# Nanobody substitutions against a Terrabacteria group-specific protein

Target, a group-specific protein from the Terrabacteria group: MWKQSAAFIVKIKKGAIAMSKSKVMEIESIVENMISFQSMANEYDDTMKTHIDFFSKLAYQFSEYAMKSKSKEDYLCLVKDFVIELNKLNEKADFTLIETDEREQIYLFIENVSKKLGYIFDYDITEEEREW

Starting nanobody, numbered sequentially: QVQLVESGGGLVQPGGSLRLSCVASGFIPNPRRGNWFRQAPGKEREFVAGVNWIFGTTYYADSVKGRFTVSRDDAKNTVYLQMNSLKPEDTGVYYCKRELSSSSDDLWGQGTQVTVSS

Computed backbone of the complex, before any changes:
Amino acid sequence: MWKQSAAFIVKIKKGAIAMSKSKVMEIESIVENMISFQSMANEYDDTMKTHIDFFSKLAYQFSEYAMKSKSKEDYLCLVKDFVIELNKLNEKADFTLIETDEREQIYLFIENVSKKLGYIFDYDITEEEREW
Amino acid sequence: QVQLVESGGGLVQPGGSLRLSCVASGFIPNPRRGNWFRQAPGKEREFVAGVNWIFGTTYYADSVKGRFTVSRDDAKNTVYLQMNSLKPEDTGVYYCKRELSSSSDDLWGQGTQVTVSS
């Protein structure tokens, strides 16, 4: 059963709001979608809340330090480290926090940060290290 | 050029504690990790502990897990090693290493001596 891409869903929900700002995927939107998904699956307990809160923390740290990047290469190393931290978080969550929809949302989030920095890539910069 | 300066080493009795500091002399753009290594006389340098600078994740050699705590203070550009329950086998020169995200070579300090002896 294929879920429609989270990027598509987010674009529909926020299309009119973000036209001038492009299709920005916000950390808060990803967190809201995670909570909604886990709640509908009856999986949103204190442990899962802790995992989602930690995701949010990692994503905000990524955004903050990305703005300090001095080069495309420095930024790519930050992306790789962020992806590695998400691998660890997802493993701790028994691989139930980050699945197809969350992967797509996180990819768009990283892409939006890349665009804010003026970095354009013609490949998936998360693929080498990603386990989710 | 950025340099790393370790401090806090010394002579301590078994069971004692020391706190090492490693201060960078300048700005380090997009750091990856702050690490501690050690070298006993006649032995190879070995990893002790490390912290991911951005995300704060910590890593420890099995021999120090539960006794040592690595941390960093971004505002002071400093990495710390809190060493508790010290043993004679912890004796050695402790080196700070800062891993960089750019193509630059990693940075090493000159080391600080830790001696655990009764």

All structures and effects described here are model predictions, and none has been tested experimentally.

## CDR2 and the target's helical surface

Step 1 makes I54V in CDR2, where the binder's Ile54 rests against target Tyr65 and Leu78. Predicted affinity following I54V turns out higher, and this variant becomes the current lead. Valine keeps both contacts, suggesting that the smaller branched side chain fits this hydrophobic spot more comfortably.

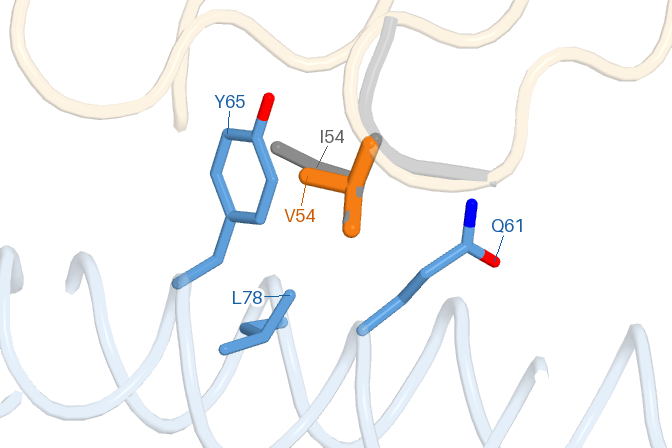
I54V beside target Gln61, Tyr65 and Leu78, with the old side chain gray, the new one orange and target residues blue. Each close-up shows one of several predicted models, with close polar atoms joined by dashes; some don't hold up in repeat predictions, and the text doesn't count them.

Step 2 makes T57S at a threonine that lies against target Glu85 and hydrogen-bonds to it. Compared with the current lead, the variant shows essentially no change in predicted affinity and is not kept. Serine loses the packing but retains the hydrogen bond, which may suffice. Binder Arg32 also leaves target Cys77 and trades its Asp81 salt bridge for one with Asp74.

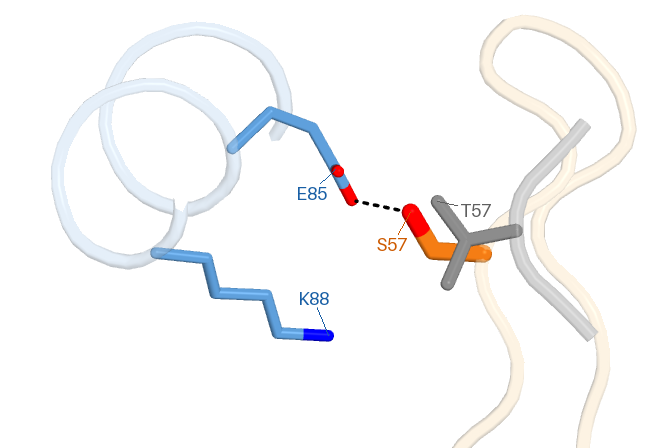
T57S with target Glu85 and Lys88.

## CDR1 and CDR2

Step 3 combines P29S, R33A and N52Y. Binder Pro29 grazes target Lys70, Arg33 has no consistent partner, and Asn52 brushes target Asp81. Next to the current lead, the variant is predicted to bind worse. Ser29 settles against Lys70, Ala33 contacts nothing, and Tyr52 skims target Glu85 and Lys88, while binder Tyr59 loses its hydrogen bond to Lys88. The bulky Tyr52 may disturb this edge, but no substitution is isolated.

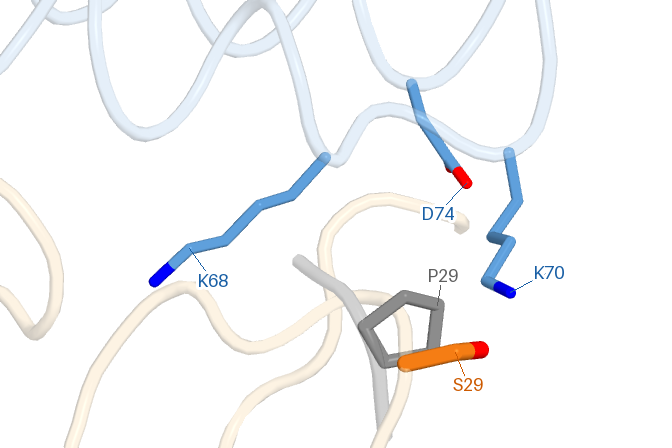
P29S with target Lys68, Lys70 and Asp74.

Step 4 combines F27W, R32D and F55W. In the current lead, Phe27 makes no lasting contact, Arg32 touches target Cys77 and pairs with Asp81, and Phe55 nestles among target Leu58, Gln61, Phe62, Leu78, Asp81, Phe82 and Glu85. The variant's predicted affinity appears far lower. It cannot be placed reliably, so new contacts are unknown. Plausibly, Asp32 is repelled by the acidic surface and tryptophan overfills the phenylalanine site.

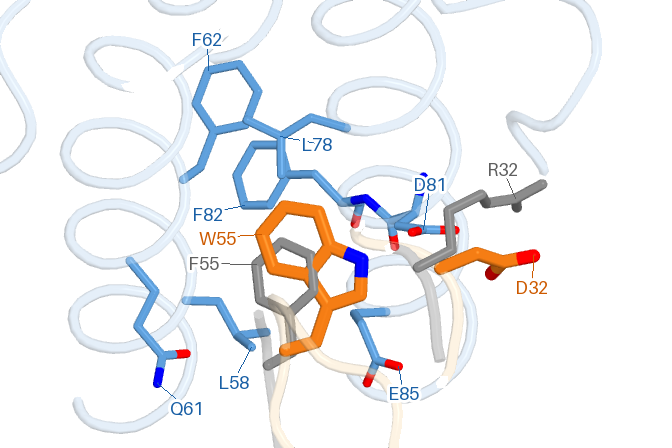
F55W and R32D laid onto the earlier design's pose, with target Leu58, Phe62, Leu78, Asp81 and Phe82.

Step 5 combines F27M, R32E and V54Q, altering the unengaged Phe27, the arginine paired with target Asp81, and the valine against target Tyr65 and Leu78. If the binder takes on these substitutions, its engagement is expected to be severely impaired. No dependable binding geometry emerges. Charge reversal near Asp81 and a polar amide on a hydrophobic patch could each contribute.

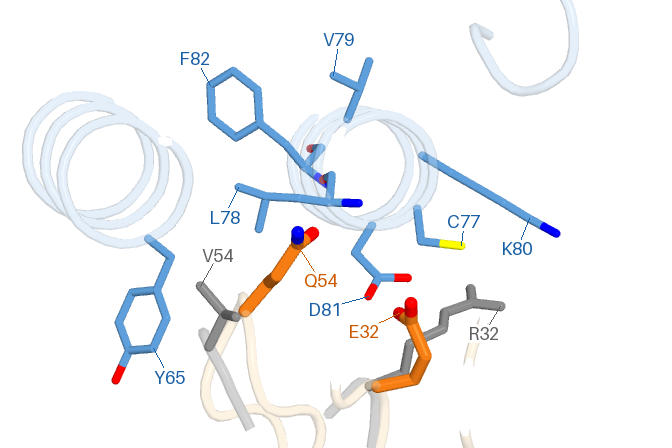
V54Q and R32E laid onto the earlier design's pose, with target Tyr65, Cys77, Leu78 and Asp81.

Step 6 combines R32L, W53E and F55D, replacing the salt-bridging Arg32, the pocket-filling Phe55, and Trp53, which has no stable partner. Computed affinity turns out far lower. The placement is again uncertain. Leucine cannot form a salt bridge, and Asp55 would bring negative charge into a largely hydrophobic pocket bordered by target Asp81 and Glu85.

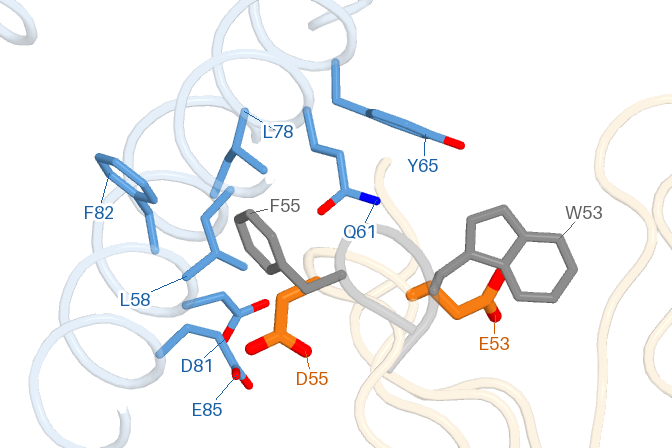
F55D and W53E laid onto the earlier design's pose, with target Leu58, Tyr65, Leu78, Asp81, Phe82 and Glu85.

Step 7 combines P29Y, W53E and Y59Q. Binder Pro29 grazes target Lys70, Trp53 is unengaged, and Tyr59 hydrogen-bonds to target Lys88. Compared with the current lead, the variant shows about the same predicted affinity and is set aside. Tyr29 leans on Lys70, Glu53 brushes target Tyr65, Gln59 loses the hydrogen bond, and binder Asn30 leaves target Asp74. These positions seem tolerant, which points to R32L or F55D as the likelier problem in step 6.

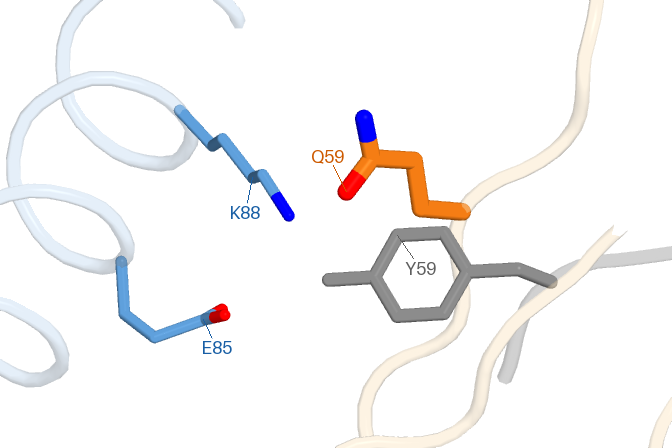
Y59Q with target Glu85 and Lys88.

## The CDR2 edge and CDR3

Step 8 combines T57S, Y59D and S101G. Binder Thr57 and Tyr59 hydrogen-bond to target Glu85 and Lys88 respectively, while Ser101 in CDR3 touches and hydrogen-bonds to target Asp74. Next to the current lead, the variant is predicted to bind far better and replaces it. Ser57 keeps its hydrogen bond, Asp59 has no regular partner, and Gly101 lightly contacts target Asp74 and Cys77. Glycine may let CDR3 settle closer to the helix, but the contacts do not explain the gain or assign it to one substitution.

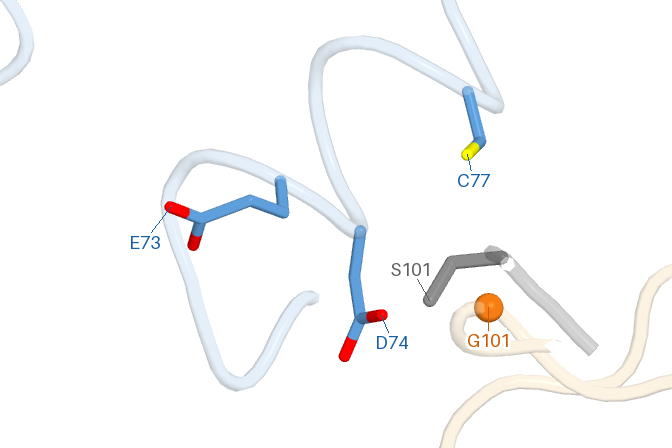
S101G with target Glu73, Asp74 and Cys77.

Step 9 makes N52I at an asparagine that now hydrogen-bonds to target Asp81. The variant's predicted affinity appears lower than the current lead's. Isoleucine lies against Asp81, and binder Arg33 gains a salt bridge to that residue. In this background, these contacts apparently fail to repay the lost hydrogen bond.

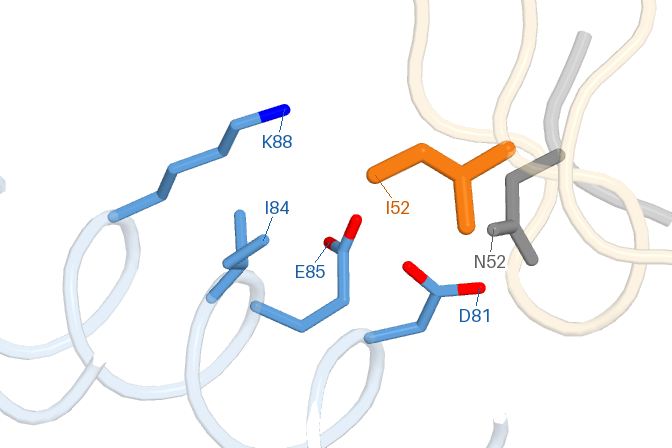
N52I with target Asp81, Ile84, Glu85 and Lys88.

Step 10 pairs N52I with D59L, replacing both the asparagine bonded to target Asp81 and the unengaged Asp59. With these substitutions, engagement is expected to be enhanced, and the variant becomes the current lead. Ile52 again meets Asp81, and Leu59 grazes target Ile84 and Lys88. Binder Arg33 pairs with Asp81, Arg32 switches from Asp81 to Asp74, and Asn30 releases Asp74. The backbone of binder Thr58 gains a hydrogen bond to Lys88.

Only D59L separates this variant from step 9, so leucine helps when Ile52 is present, perhaps by suiting Ile84 better than a charged group does.

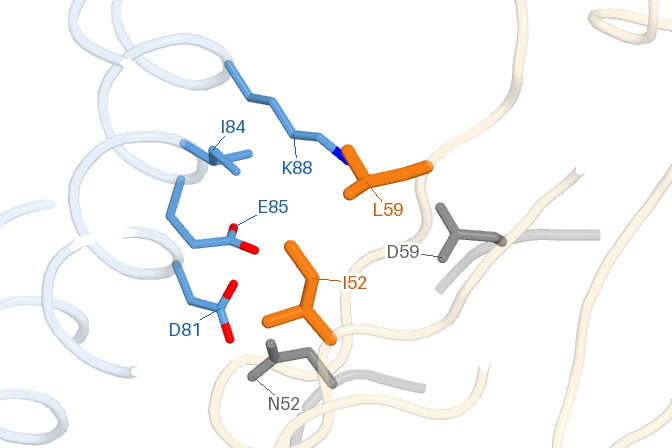
N52I and D59L with target Asp81, Ile84, Glu85 and Lys88.

Step 11 restores three starting residues through S57T, L59Y and G101S. Binder Ser57 hydrogen-bonds to target Glu85, Leu59 skims Ile84 and Lys88, and Gly101 now shares a backbone-to-backbone hydrogen bond with Asp74. Modelled affinity turns out far lower. Thr57 adds packing against Glu85, Tyr59 finds no partner, and Ser101 bonds to Asp74 and touches Cys77. Binder Arg32 returns to Asp81 and Asn30 to Asp74, while Thr58 and Ser102 lose hydrogen bonds to target Lys88 and Glu73 respectively. The loops seem to settle into a less favorable arrangement.

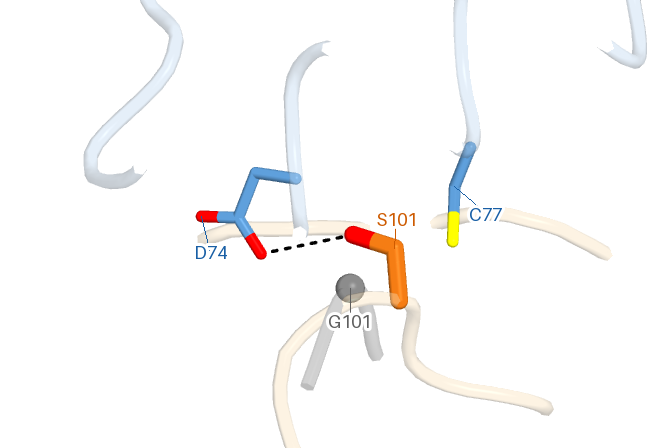
G101S with target Asp74 and Cys77.

Step 12 combines S57D, S102T and S103D. Binder Ser57 hydrogen-bonds to target Glu85, while Ser102 and the Ser103 backbone bond to target Glu73. Compared with the current lead, the variant shows no appreciable change in predicted affinity and is not adopted. Asp57 forms a salt bridge with target Lys88 but presses against the like-charged Glu85. Thr102 trades its hydrogen bond for packing, and Asp103 keeps the backbone bond while bringing negative charge near Glu73. Attraction and repulsion may roughly cancel.

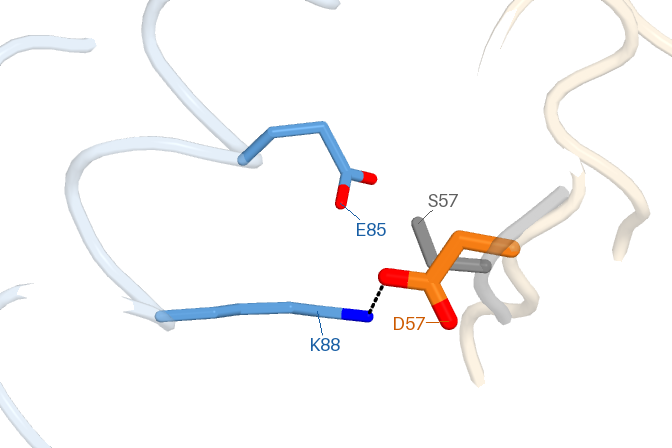
S57D with target Glu85 and Lys88.

## The hydrophobic pocket and polar contacts

Step 13 combines R32K and F55K, changing the arginine paired with target Asp74 and the phenylalanine seated among target Leu58, Phe62, Leu78 and Phe82. Next to the current lead, the variant is predicted to bind far worse. It docks differently, with Lys32 grazing target Arg103 and Lys55 pairing with target Glu131. Because R32K preserves charge, losing the aromatic anchor is the likelier cause, though neither substitution is tested alone.

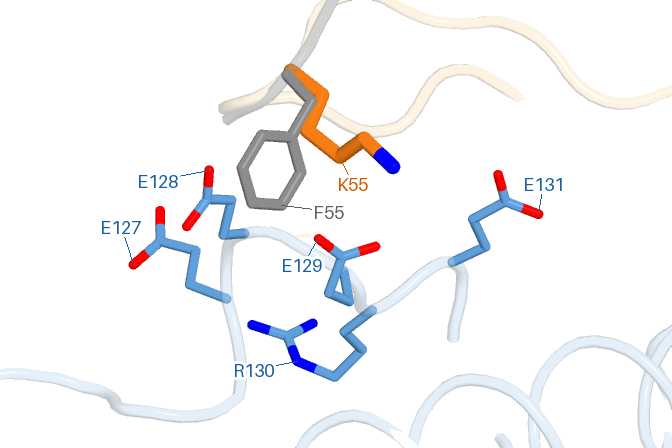
F55K with target Glu127 through Glu131, with the old binder laid onto the new pose.

Step 14 combines S57G and G101Q, altering the serine bonded to target Glu85 and the glycine whose backbone bonds to target Asp74. The variant's predicted affinity appears far lower. Gly57 reaches Glu85 through its backbone, but Gln101 only brushes Asp74. Binder Arg32 loses its salt bridge, and Ser102 and Ser103 lose their bonds to target Glu73. A long side chain at 101 may push CDR3 away, although S57G could contribute.

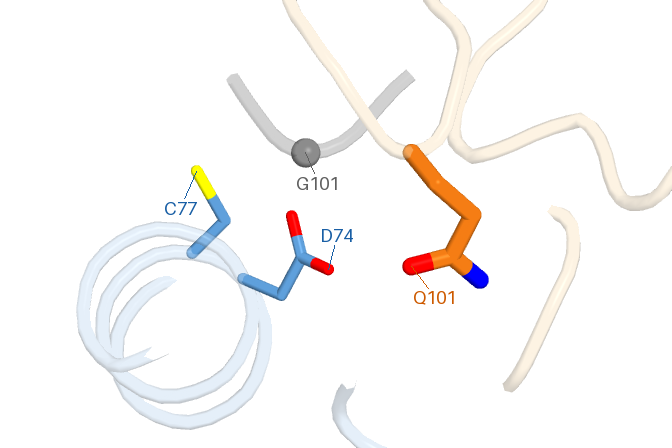
G101Q with target Asp74 and Cys77.

Step 15 makes S57M, removing the hydroxyl that bonds to target Glu85. If the binder takes on S57M, its engagement is expected to be impaired. The pose changes, placing Met57 against target Phe54, Lys57, Leu58 and Gln61. A long nonpolar side chain probably suits the charged Glu85 site poorly.

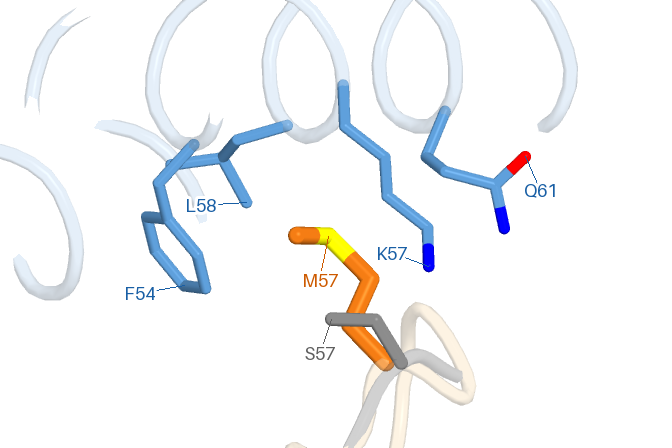
S57M with target Phe54, Lys57, Leu58 and Gln61, with the old binder laid onto the new pose.

Step 16 makes S57T at the same Glu85-bonded serine. Predicted affinity following S57T turns out far lower. Threonine keeps the hydrogen bond and adds packing against target Glu85 and Lys88, so the contacts do not explain the loss. S57T alone could thus account for step 11. Since serine and threonine were interchangeable in step 2, the preference seems to depend on the surrounding substitutions.

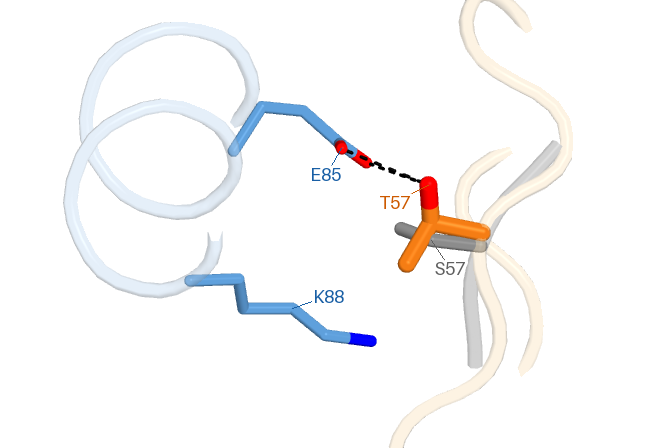
S57T with target Glu85 and Lys88.

## What the target wants from a binder

The best design is that of step 10, carrying N52I, I54V, T57S, Y59L and S101G. Its interface is modelled with confidence, and its predicted binding is far better than the starting nanobody's.

Final sequence: QVQLVESGGGLVQPGGSLRLSCVASGFIPNPRRGNWFRQAPGKEREFVAGVIWVFGSTLYADSVKGRFTVSRDDAKNTVYLQMNSLKPEDTGVYYCKRELGSSSDDLWGQGTQVTVSS

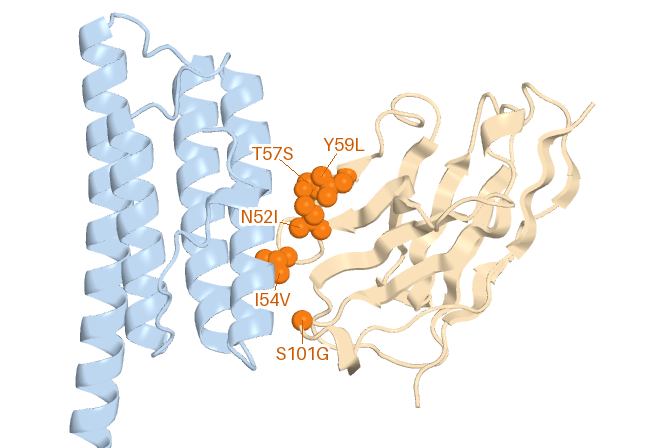
The final complex, with the target pale blue, the binder pale orange and side chains differing from the start as orange spheres.

The predictions favor a hydrophobic center, with binder Phe55 in the pocket formed by target Leu58, Phe62, Leu78 and Phe82, and the compact Val54 against target Tyr65 and Leu78. Around it, they favor positive charge, with binder Arg32 and Arg33 pairing with target Asp74 and Asp81. In CDR2, serine at 57 supplies a small hydrogen-bonding group for target Glu85, the Thr58 backbone holds target Lys88, and Ile52 is favored together with Leu59. In CDR3, glycine at 101 appears to allow backbone bonding to target Asp74 while Ser102 and Ser103 hold target Glu73.

The predictions disfavor threonine or methionine at 57 in this design, and Ile52 alongside Asp59. Replacing Phe55 or Arg32, making position 54 polar and adding a side chain at 101 also look risky, although that evidence comes only from combined substitutions.